# Mutational analysis of a nanobody against a DUF6968 domain-containing protein

The target is a DUF6968 domain-containing protein from Archangiaceae.

Target sequence: MAPRAKKPTTQKDKPQVRGPFIAERTLTDIERDGSSVRIRIRKPRKDPATGDYSCSFSIEGLGAQRVHDAWGMDSMQALQNAFQAIRIELAPHAHRLRWAGGQDGWLGFPKVIPDIFGPSFTQRLEGLVERETHRFARRLESASRRTRRR

Starting nanobody (VHH), numbered sequentially along the chain: QVQLVETGGGLVQPGGSLRLSCTASGFTLIGYAMNWVRQAPGKGLEWLSLIGRLNNYTSYADSVKGRFTISRDNAKNTLYLQMNSLQPDDTAVYFCARDEDLYGKPGSIDFDHWGQGTQVTVSS

Folding the sequences together gives this model.
């Protein structure tokens, strides 16, 4: 069994300096009488200790309030990773959450195509998305024409 | 069952290079942020590097930045640490560890799954 580390006292524990809020979404919790769940993202900041970027976000009204950090090699990657982290945190509760801007319980945090398998993989998946989107749109058009012919 | 096994340690002269391997079983390596940590004789654990889940994010402690490179081979389910320009201060037991936090947090050493460690000794 590997030794469990003693957490360094400081852990390079610098005071968390959080940037200004740059984005927000409010969801409704249908299991708590429509109470609000509030998601907020702060501006990514360069961490002096590592030279990497952190992007803080919070989800309030869904159990214990916690502030989370997503990390990246630049501010863009940190922000992109923050959206994916939000998706992961919401997933266990998705059945009871609603977003006014979404249909059929969609909360607006799509899964991304991983970019670590090379451009051929990415192009294949992007092509699949395009093909399936076209097929679905055609089905909706056909269904709409049948309804109008009544 | 989750297992991590480090290999590739040994004795090397100052200025030399060594590549450590960490073979994972019981889970798919790329689905987790993965870390390298070392423990020098009589010292505490020192976080060295992480590689993020399903992304290209890598991070390094200042003490190894520019000399060490973390990577992985998905086909072999194996994590690597390439160590260059080794010095006597790099003498330690080196561990790989799976990060249970899906975000990957630089500097964290609070992990539930560790390898057994491999000894690296840098001596003239």
């Amino acid at each position: 069994m590997a030794p469990r580390a003693k957490k360094p006292t400081t852990q390079k524990d610098k005071p968390q300096v959080r940037g200004p809020f740059i984005a927000e979404r409010t969801l409704t919790d249908i299991e708590r009488d429509g109470s609000s769940v509030r998601i907020r993202i702060r501006k990514p900041r360069k961490d002096p200790a590592t030279g990497d970027y952190s992007c803080s976000f919070s989800i309030e009204g869904l159990g214990a309030q916690r502030v989370h950090d997503a990390w990246g090699m630049d501010s863009m990657q940190a922000l992109q990773n923050a959206f994916q982290a939000i998706r992961i945190e919401l997933a266990p509760h998705a059945h009871r959450l609603r977003w006014a801007g979404g249909q059929d319980g969609w909360l607006g945090f799509p899964k991304v195509i991983p970019d670590i398998f090379g451009p051929s993989f990415t192009q294949r998946l992007e092509g699949l998305v395009e093909r399936e989107t076209h097929r679905f749109a055609r089905r909706l058009e056909s269904a709409s024409r049948r309804t109008r012919r009544r | 069952q989750v297992q991590l096994v480090e290999t590739g340690g040994g004795l090397v002269q100052p200025g030399g290079s060594l590549r450590l391997s960490c073979t994972a079983s019981g889970f798919t390596l790329i689905g987790y942020a993965m870390n390298w940590v070392r423990q020098a004789p009589g010292k505490g654990l020192e976080w060295l590097s992480l590689i993020g889940r399903l992304n290209n994010y890598t991070s390094y402690a200042d003490s190894v930045k520019g000399r060490f490179t973390i990577s992985r081979d998905n086909a072999k389910n194996t994590l690597y640490l390439q160590m260059n320009s080794l010095q006597p201060d790099d003498t330690a037991v080196y561990f790989c560890a799976r990060d249970e936090d899906l975000y990957g947090k630089p500097g964290s050493i609070d992990f539930d799954h560790w390898g057994q460690g491999t000894q690296v000794t840098v001596s003239s």

All structures and effects on binding described here come from computation, and none has been measured.

## Step 1: Gly52→Asn

Binder Gly52, in CDR2, has no stable contact with the target. With Asn in its place, computed binding goes up, and this variant becomes the template, the design on which further mutations are made.

Asn52 only grazes target Asn81, but its neighbours engage the same helical region: Arg53 packs against target Ile88, Leu54 meets target Asn81, and the Asn56 backbone hydrogen-bonds to target Gln77. Binder Ser59 and Lys65 lose their hydrogen bonds to the target, and Leu102 leaves target Ile88. The benefit is probably indirect, with the replacement of a flexible glycine settling CDR2 against the helix.

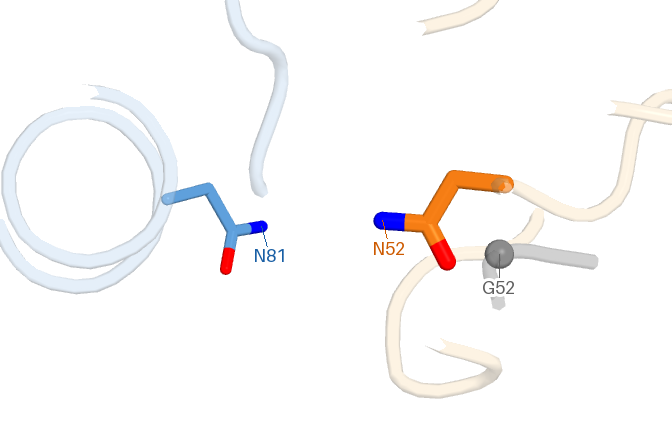
Gly52→Asn beside target Asn81, with the old residue in gray, the new side chain in orange and target residues in blue. Throughout, dashed lines are the polar contacts of just the one model drawn; some don't hold up in repeat predictions, and the text doesn't count them.

## Step 2: Asn52→Gly/Leu54→Ile/Glu100→Lys

In CDR2, Asn52 grazes target Asn81, and Leu54 rests on target Asn81 and Gln84; Glu100, in CDR3, has no lasting contact. The variant is inferior by the score, so the template stays.

Ile54 reaches only target Gln84, while Gly52 and Lys100 find no partner. Asn56 loses its hydrogen bonds to target Gln77 and Asn81, and new contacts from binder Asn55 and Ser59 apparently fail to compensate. Reversing step 1 is a plausible cause, although the mutations are not separated.

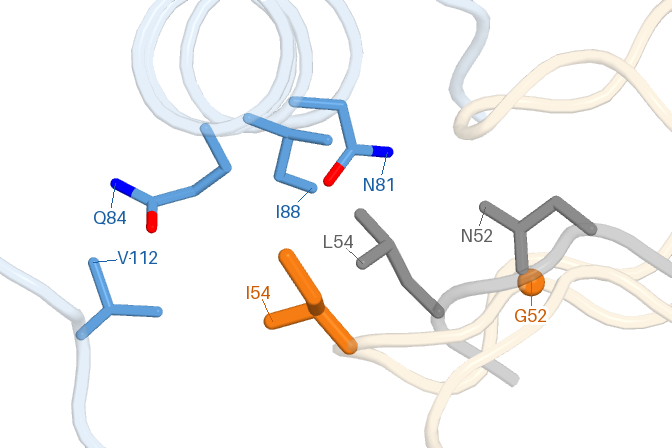
Leu54→Ile and Asn52→Gly with target Asn81, Gln84, Ile88 and Val112.

## Step 3: Tyr57→Leu

Tyr57, in CDR2, hydrogen-bonds to target Asp52 and lies against target Asp52, Trp71, Gly72 and Met73. Computed binding goes down sharply with Leu, which is discarded.

The complex can no longer be modelled reliably. Leucine is hydrophobic but has neither a flat ring nor a hydroxyl, which suggests that this patch needs more than a greasy side chain.

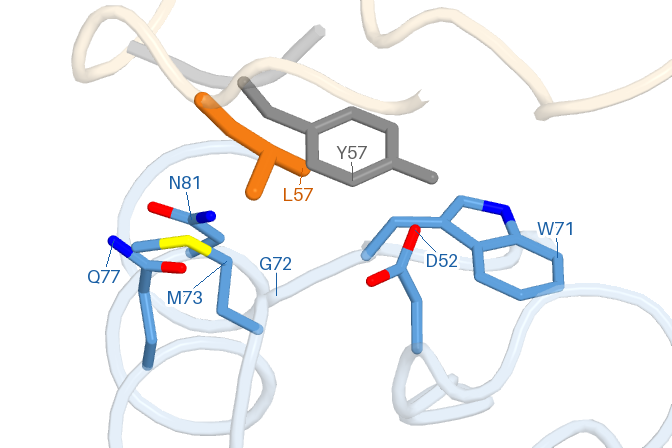
Tyr57→Leu with target Asp52, Trp71, Gly72 and Met73.

## Step 4: Tyr57→Asn/Thr58→Leu/Gly107→Ala

Tyr57 covers the patch around target Trp71, and the adjacent Thr58 brushes target Asp52 and Met73. Gly107, in CDR3, makes no regular contact. By the score, the combination is far inferior and is dropped.

No dependable binding geometry emerges. Asparagine can form hydrogen bonds but is probably too small to replace the ring; the other mutations may also contribute.

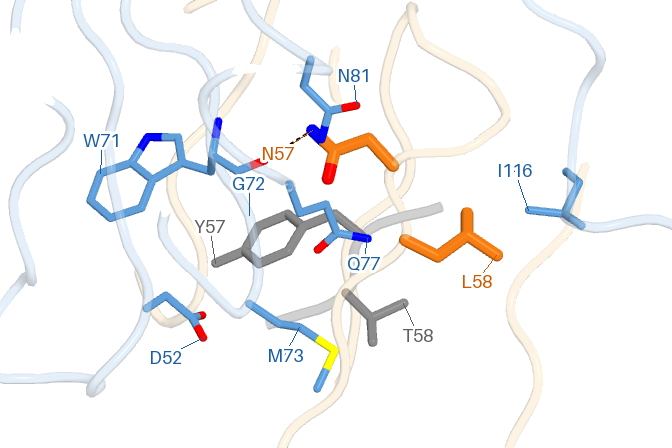
Tyr57→Asn and Thr58→Leu with target Asp52, Trp71, Gly72 and Met73.

## Step 5: Ser59→Val

Ser59, in CDR2, lightly contacts target Thr50 and Asp52. Computed binding is essentially unchanged by Val, and the template keeps Ser.

Val59 packs against target Thr50, and Tyr103 gains a hydrogen bond to the backbone of target Ala85, while framework Leu45 leaves target Ala5. These shifts may offset one another.

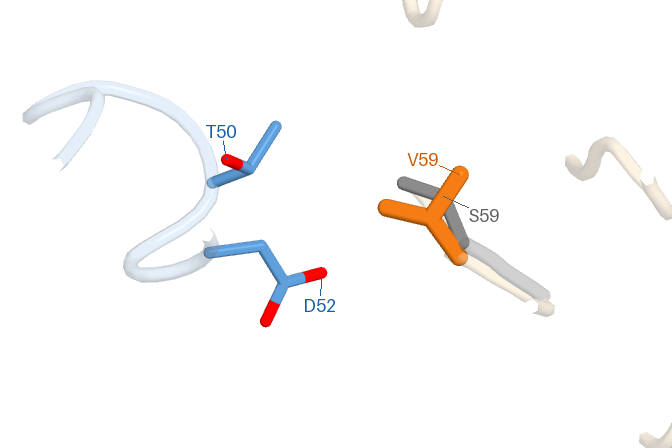
Ser59→Val with target Thr50 and Asp52.

## Step 6: Asn56→His/Pro106→Thr/Asp110→Ser

Asn56, in CDR2, hydrogen-bonds to target Asn81 and, through its backbone, to target Gln77. In CDR3, Pro106 lies on target Trp71 and Asp110 skims target Lys7. Computed binding goes down steeply, leaving the template as it is.

The variant's placement is too uncertain to assign contacts. The larger histidine may disturb the hydrogen bonds, and threonine lacks the rigid proline ring that suits an aromatic face, but neither effect is isolated.

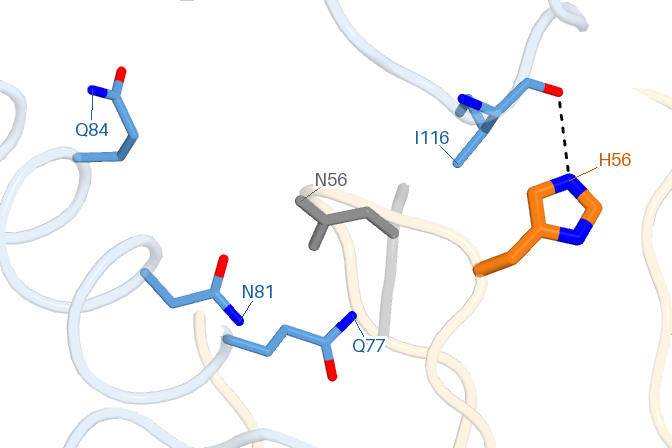
Asn56→His with target Gln77, Asn81, Gln84 and Ile116.

## Step 7: Ile109→Leu

Ile109, in CDR3, packs against target Lys7 in the N-terminal loop. The Leu variant is about equal by the score and is not adopted.

Leu109 holds no steady contact, and Leu45 again leaves target Ala5. These particular contacts with the N-terminal loop therefore seem to contribute little.

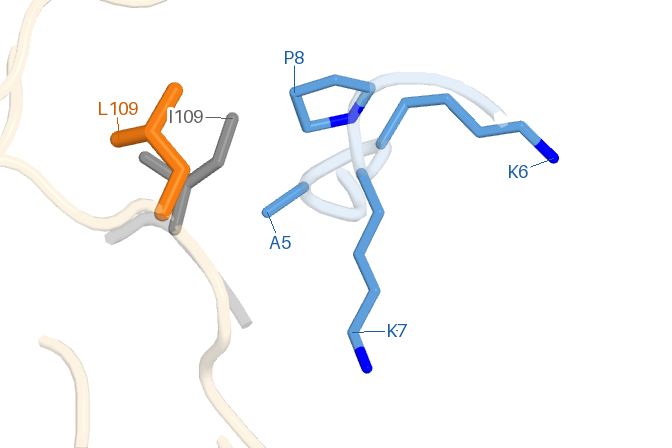
Ile109→Leu with target Ala5, Lys6, Lys7 and Pro8.

## Step 8: Gly31→Leu/Leu54→Phe/Ile109→Phe

Gly31, in CDR1, has no stable contact; Leu54 sits on target Asn81 and Gln84, and Ile109 on target Lys7. Computed binding goes up, and all three mutations enter the template.

Phe54 keeps the leucine's partners and extends to target Ile88. Phe109 packs against target Pro8, Leu31 remains unengaged, and Tyr103 gains a hydrogen bond to the backbone of target Ala85. Broader coverage of the helix by the Phe54 ring is a reasonable explanation, though the gain belongs to the set.

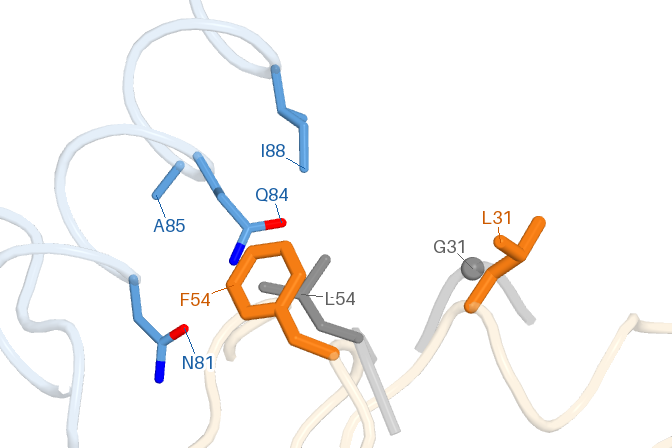
Leu54→Phe and Gly31→Leu with target Asn81, Gln84, Ala85 and Ile88.

## Step 9: Leu29→Phe/Arg53→Leu/Leu102→Ile

Arg53, in CDR2, leans on target Ile88, whereas Leu29 in CDR1 and Leu102 in CDR3 have no persistent contacts. The result is superior by the score and becomes the template.

Direct contacts do not explain the gain: Phe29 has none, Leu53 just reaches target Ile88, and Ile102 grazes target Ile88 and Glu89. Elsewhere, Tyr103 now packs against target Phe57, and the Gly104 backbone hydrogen-bonds to target Trp71. Together the mutations may help seat CDR3.

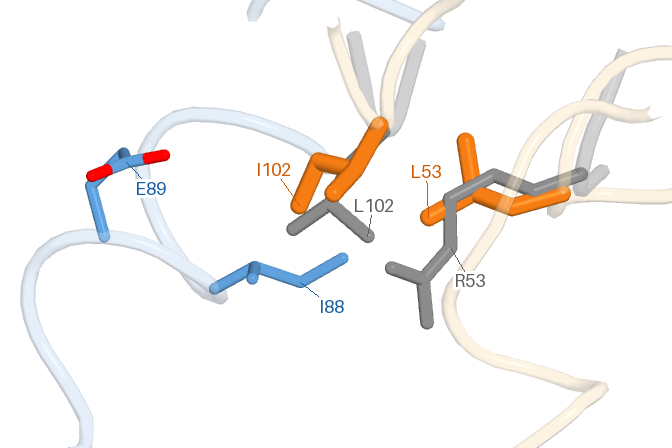
Arg53→Leu and Leu102→Ile with target Ile88 and Glu89.

## Step 10: Phe29→Leu/Phe54→Ile/Phe109→Leu

Phe54 spans target Asn81, Gln84, Ala85 and Ile88, Phe109 covers target Lys7 and Pro8, and Phe29 has no steady partner. With all three replaced, computed binding goes down by a wide margin, so the phenylalanines stay.

The prediction yields no trustworthy complex. A shorter, β-branched Ile54 probably cannot cover the helix as the ring does, consistent with its limited reach in step 2. Losing the other rings may also matter.

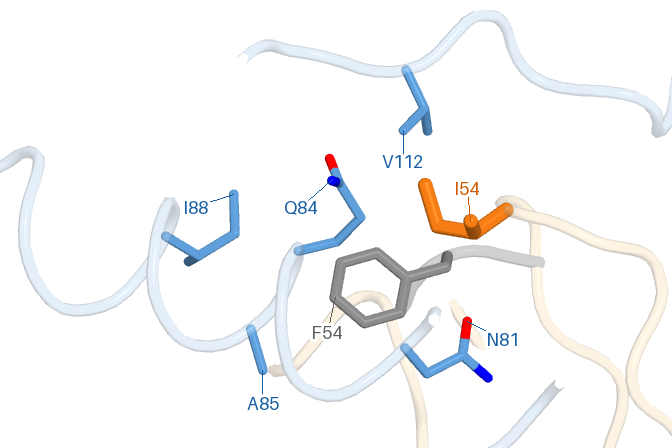
Phe54→Ile with target Asn81, Gln84, Ala85 and Ile88.

## Step 11: Gly104→Phe/Pro106→Arg/Gly107→Ser

In CDR3, the Gly104 backbone and the Pro106 ring both engage target Trp71, while Gly107 has no regular contact. This variant is far inferior by the score and is set aside.

Its position on the target is unresolved. Bulky side chains may crowd target Trp71, and replacing glycines and a proline together could reshape the loop.

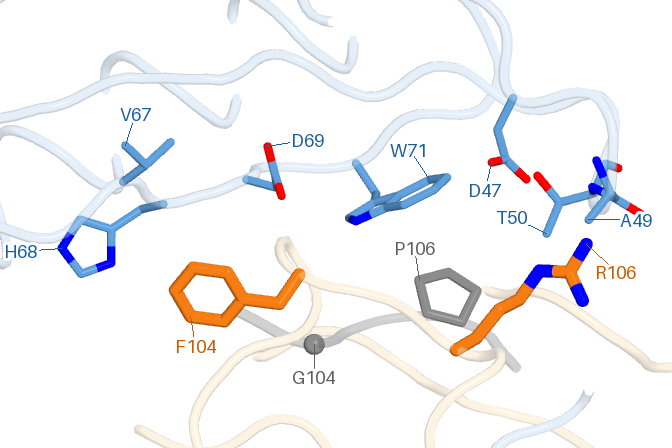
Pro106→Arg and Gly104→Phe, overlaid on the template's pose, with target residues including His68, Asp69 and Trp71.

## Step 12: Tyr57→His

Tyr57 still hydrogen-bonds to target Asp52 and stretches across target Trp71, Gly72 and Met73. With His, computed binding goes down, and the template retains Tyr.

His57 preserves the hydrogen bond and most of the packing but misses target Met73. Binder Ser59 gains a hydrogen bond to target Asp52, and Tyr103 loses target Phe57. Unlike Leu in step 3, His supports a defined complex, suggesting that a polar aromatic ring partly suffices but that tyrosine's length matters.

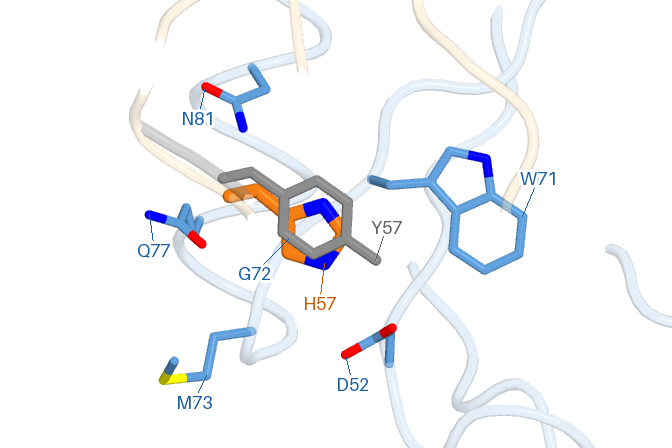
Tyr57→His with target Asp52, Trp71, Gly72 and Met73.

## Step 13: Tyr57→Thr/Tyr103→Phe/Gly104→Arg

Tyr57 and Gly104 both contact target Trp71, the former also bonding to target Asp52. Tyr103, in CDR3, nestles among target Phe57, His68, Ala85 and Glu89, hydrogen-bonding to that glutamate and to the alanine's backbone. Computed binding goes down greatly, and none of the mutations is kept.

No reliable arrangement is found. Phe103 lacks the hydrogen-bonding hydroxyl, but its cost cannot be separated from losing the Tyr57 ring or placing a long side chain at position 104.

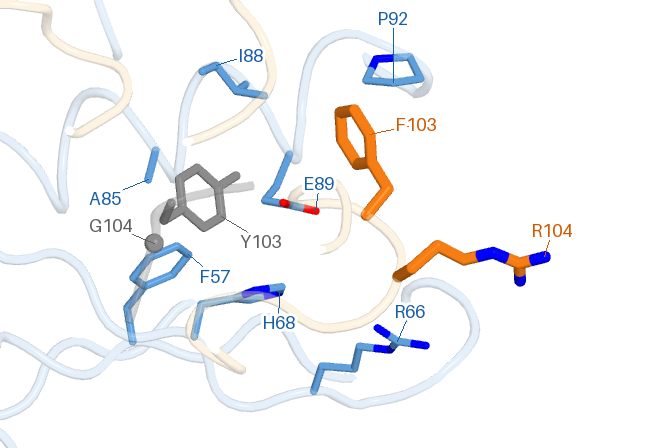
Tyr103→Phe and Gly104→Arg, overlaid on the template's pose, with target residues including Phe57, His68, Ala85 and Glu89.

## Step 14: Asp101→Asn/Lys105→Arg/Phe109→Met

Within CDR3, Asp101 has no stable contact, Lys105 brushes target Trp71, and Phe109 rests on target Lys7 and Pro8. Computed binding stays about level, and the template is unchanged.

Asn101 remains unengaged, Arg105 grazes target Gln16 and Trp71, and Met109 just reaches target Lys6. Framework Phe95 picks up target Ala2, while Gly104 loses its hydrogen bond. Neither that bond nor the ring at position 109 appears indispensable.

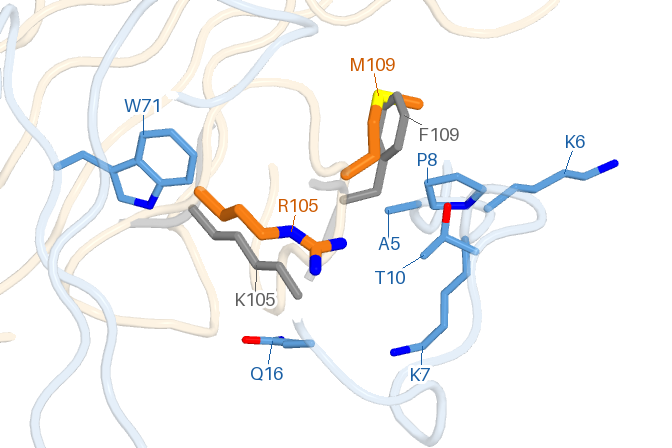
Phe109→Met and Lys105→Arg with target Lys6, Lys7, Pro8, Gln16 and Trp71.

## Step 15: Gly104→Glu

Gly104 hydrogen-bonds through its backbone to target Trp71. The Glu variant is far inferior by the score and is rejected.

Glu104 makes only glancing contact with target Asp69 and Trp71. Its backbone hydrogen bond is gone, as is the bond from Tyr103 to target Ala85. Because step 14 loses the former at no evident cost, the likelier causes are distortion of the loop by a side chain or repulsion from target Asp69.

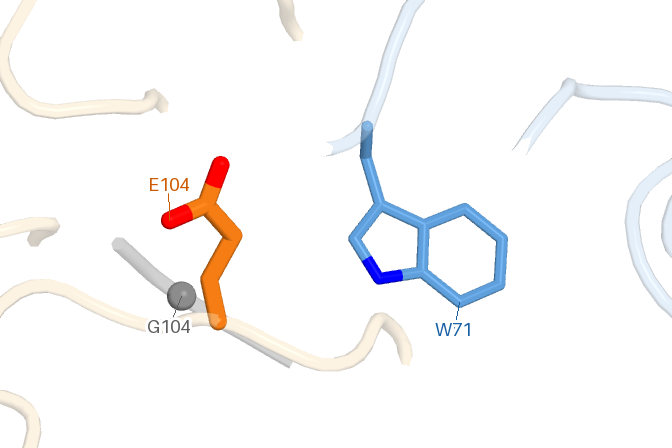
Gly104→Glu with target Trp71.

## Leu29→Phe/Gly31→Leu/Gly52→Asn/Arg53→Leu/Leu54→Phe/Leu102→Ile/Ile109→Phe

The best design combines the mutations of steps 1, 8 and 9. It is far superior to the starting nanobody by the score, and its interface is predicted with confidence.

Final sequence: QVQLVETGGGLVQPGGSLRLSCTASGFTFILYAMNWVRQAPGKGLEWLSLINLFNNYTSYADSVKGRFTISRDNAKNTLYLQMNSLQPDDTAVYFCARDEDIYGKPGSFDFDHWGQGTQVTVSS

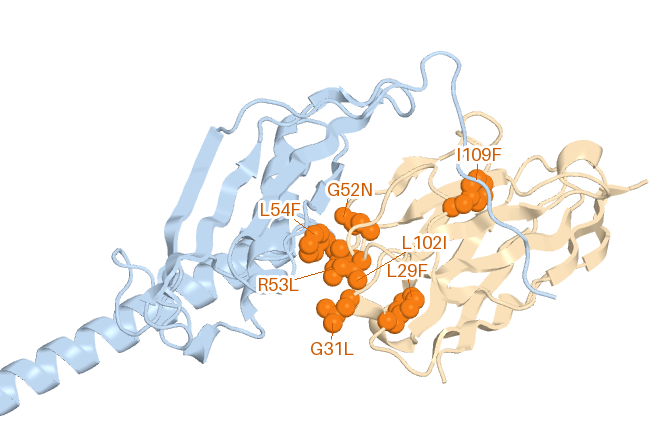
The whole final complex, with the target in pale blue, the binder in pale orange and side chains that differ from the start as orange spheres.

The predictions favor an interface built on aromatic binder residues. Tyr57 supplies a long, polar ring for target Asp52 and the Trp71–Met73 stretch, a preference supported by single mutations. Phe54 covers the target helix from Asn81 to Ile88, and Tyr103 combines packing with hydrogen bonds to target Ala85 and Glu89, although both positions are varied only in combinations.

Around these rings, the predictions favor Asn over Gly at binder position 52, a hydrogen-bonding Asn56, and compact Gly104 and Pro106 beside target Trp71. Hydrophobic residues at binder positions 29, 31, 53 and 102 accompany gains despite little direct contact, and positions 59, 101, 105 and 109 tolerate some variation. The changes to avoid are smaller or non-aromatic residues at binder position 57, an acidic or probably any bulky side chain at 104 and, less certainly, Ile at 54 or replacement of Asn56, Tyr103 or Pro106.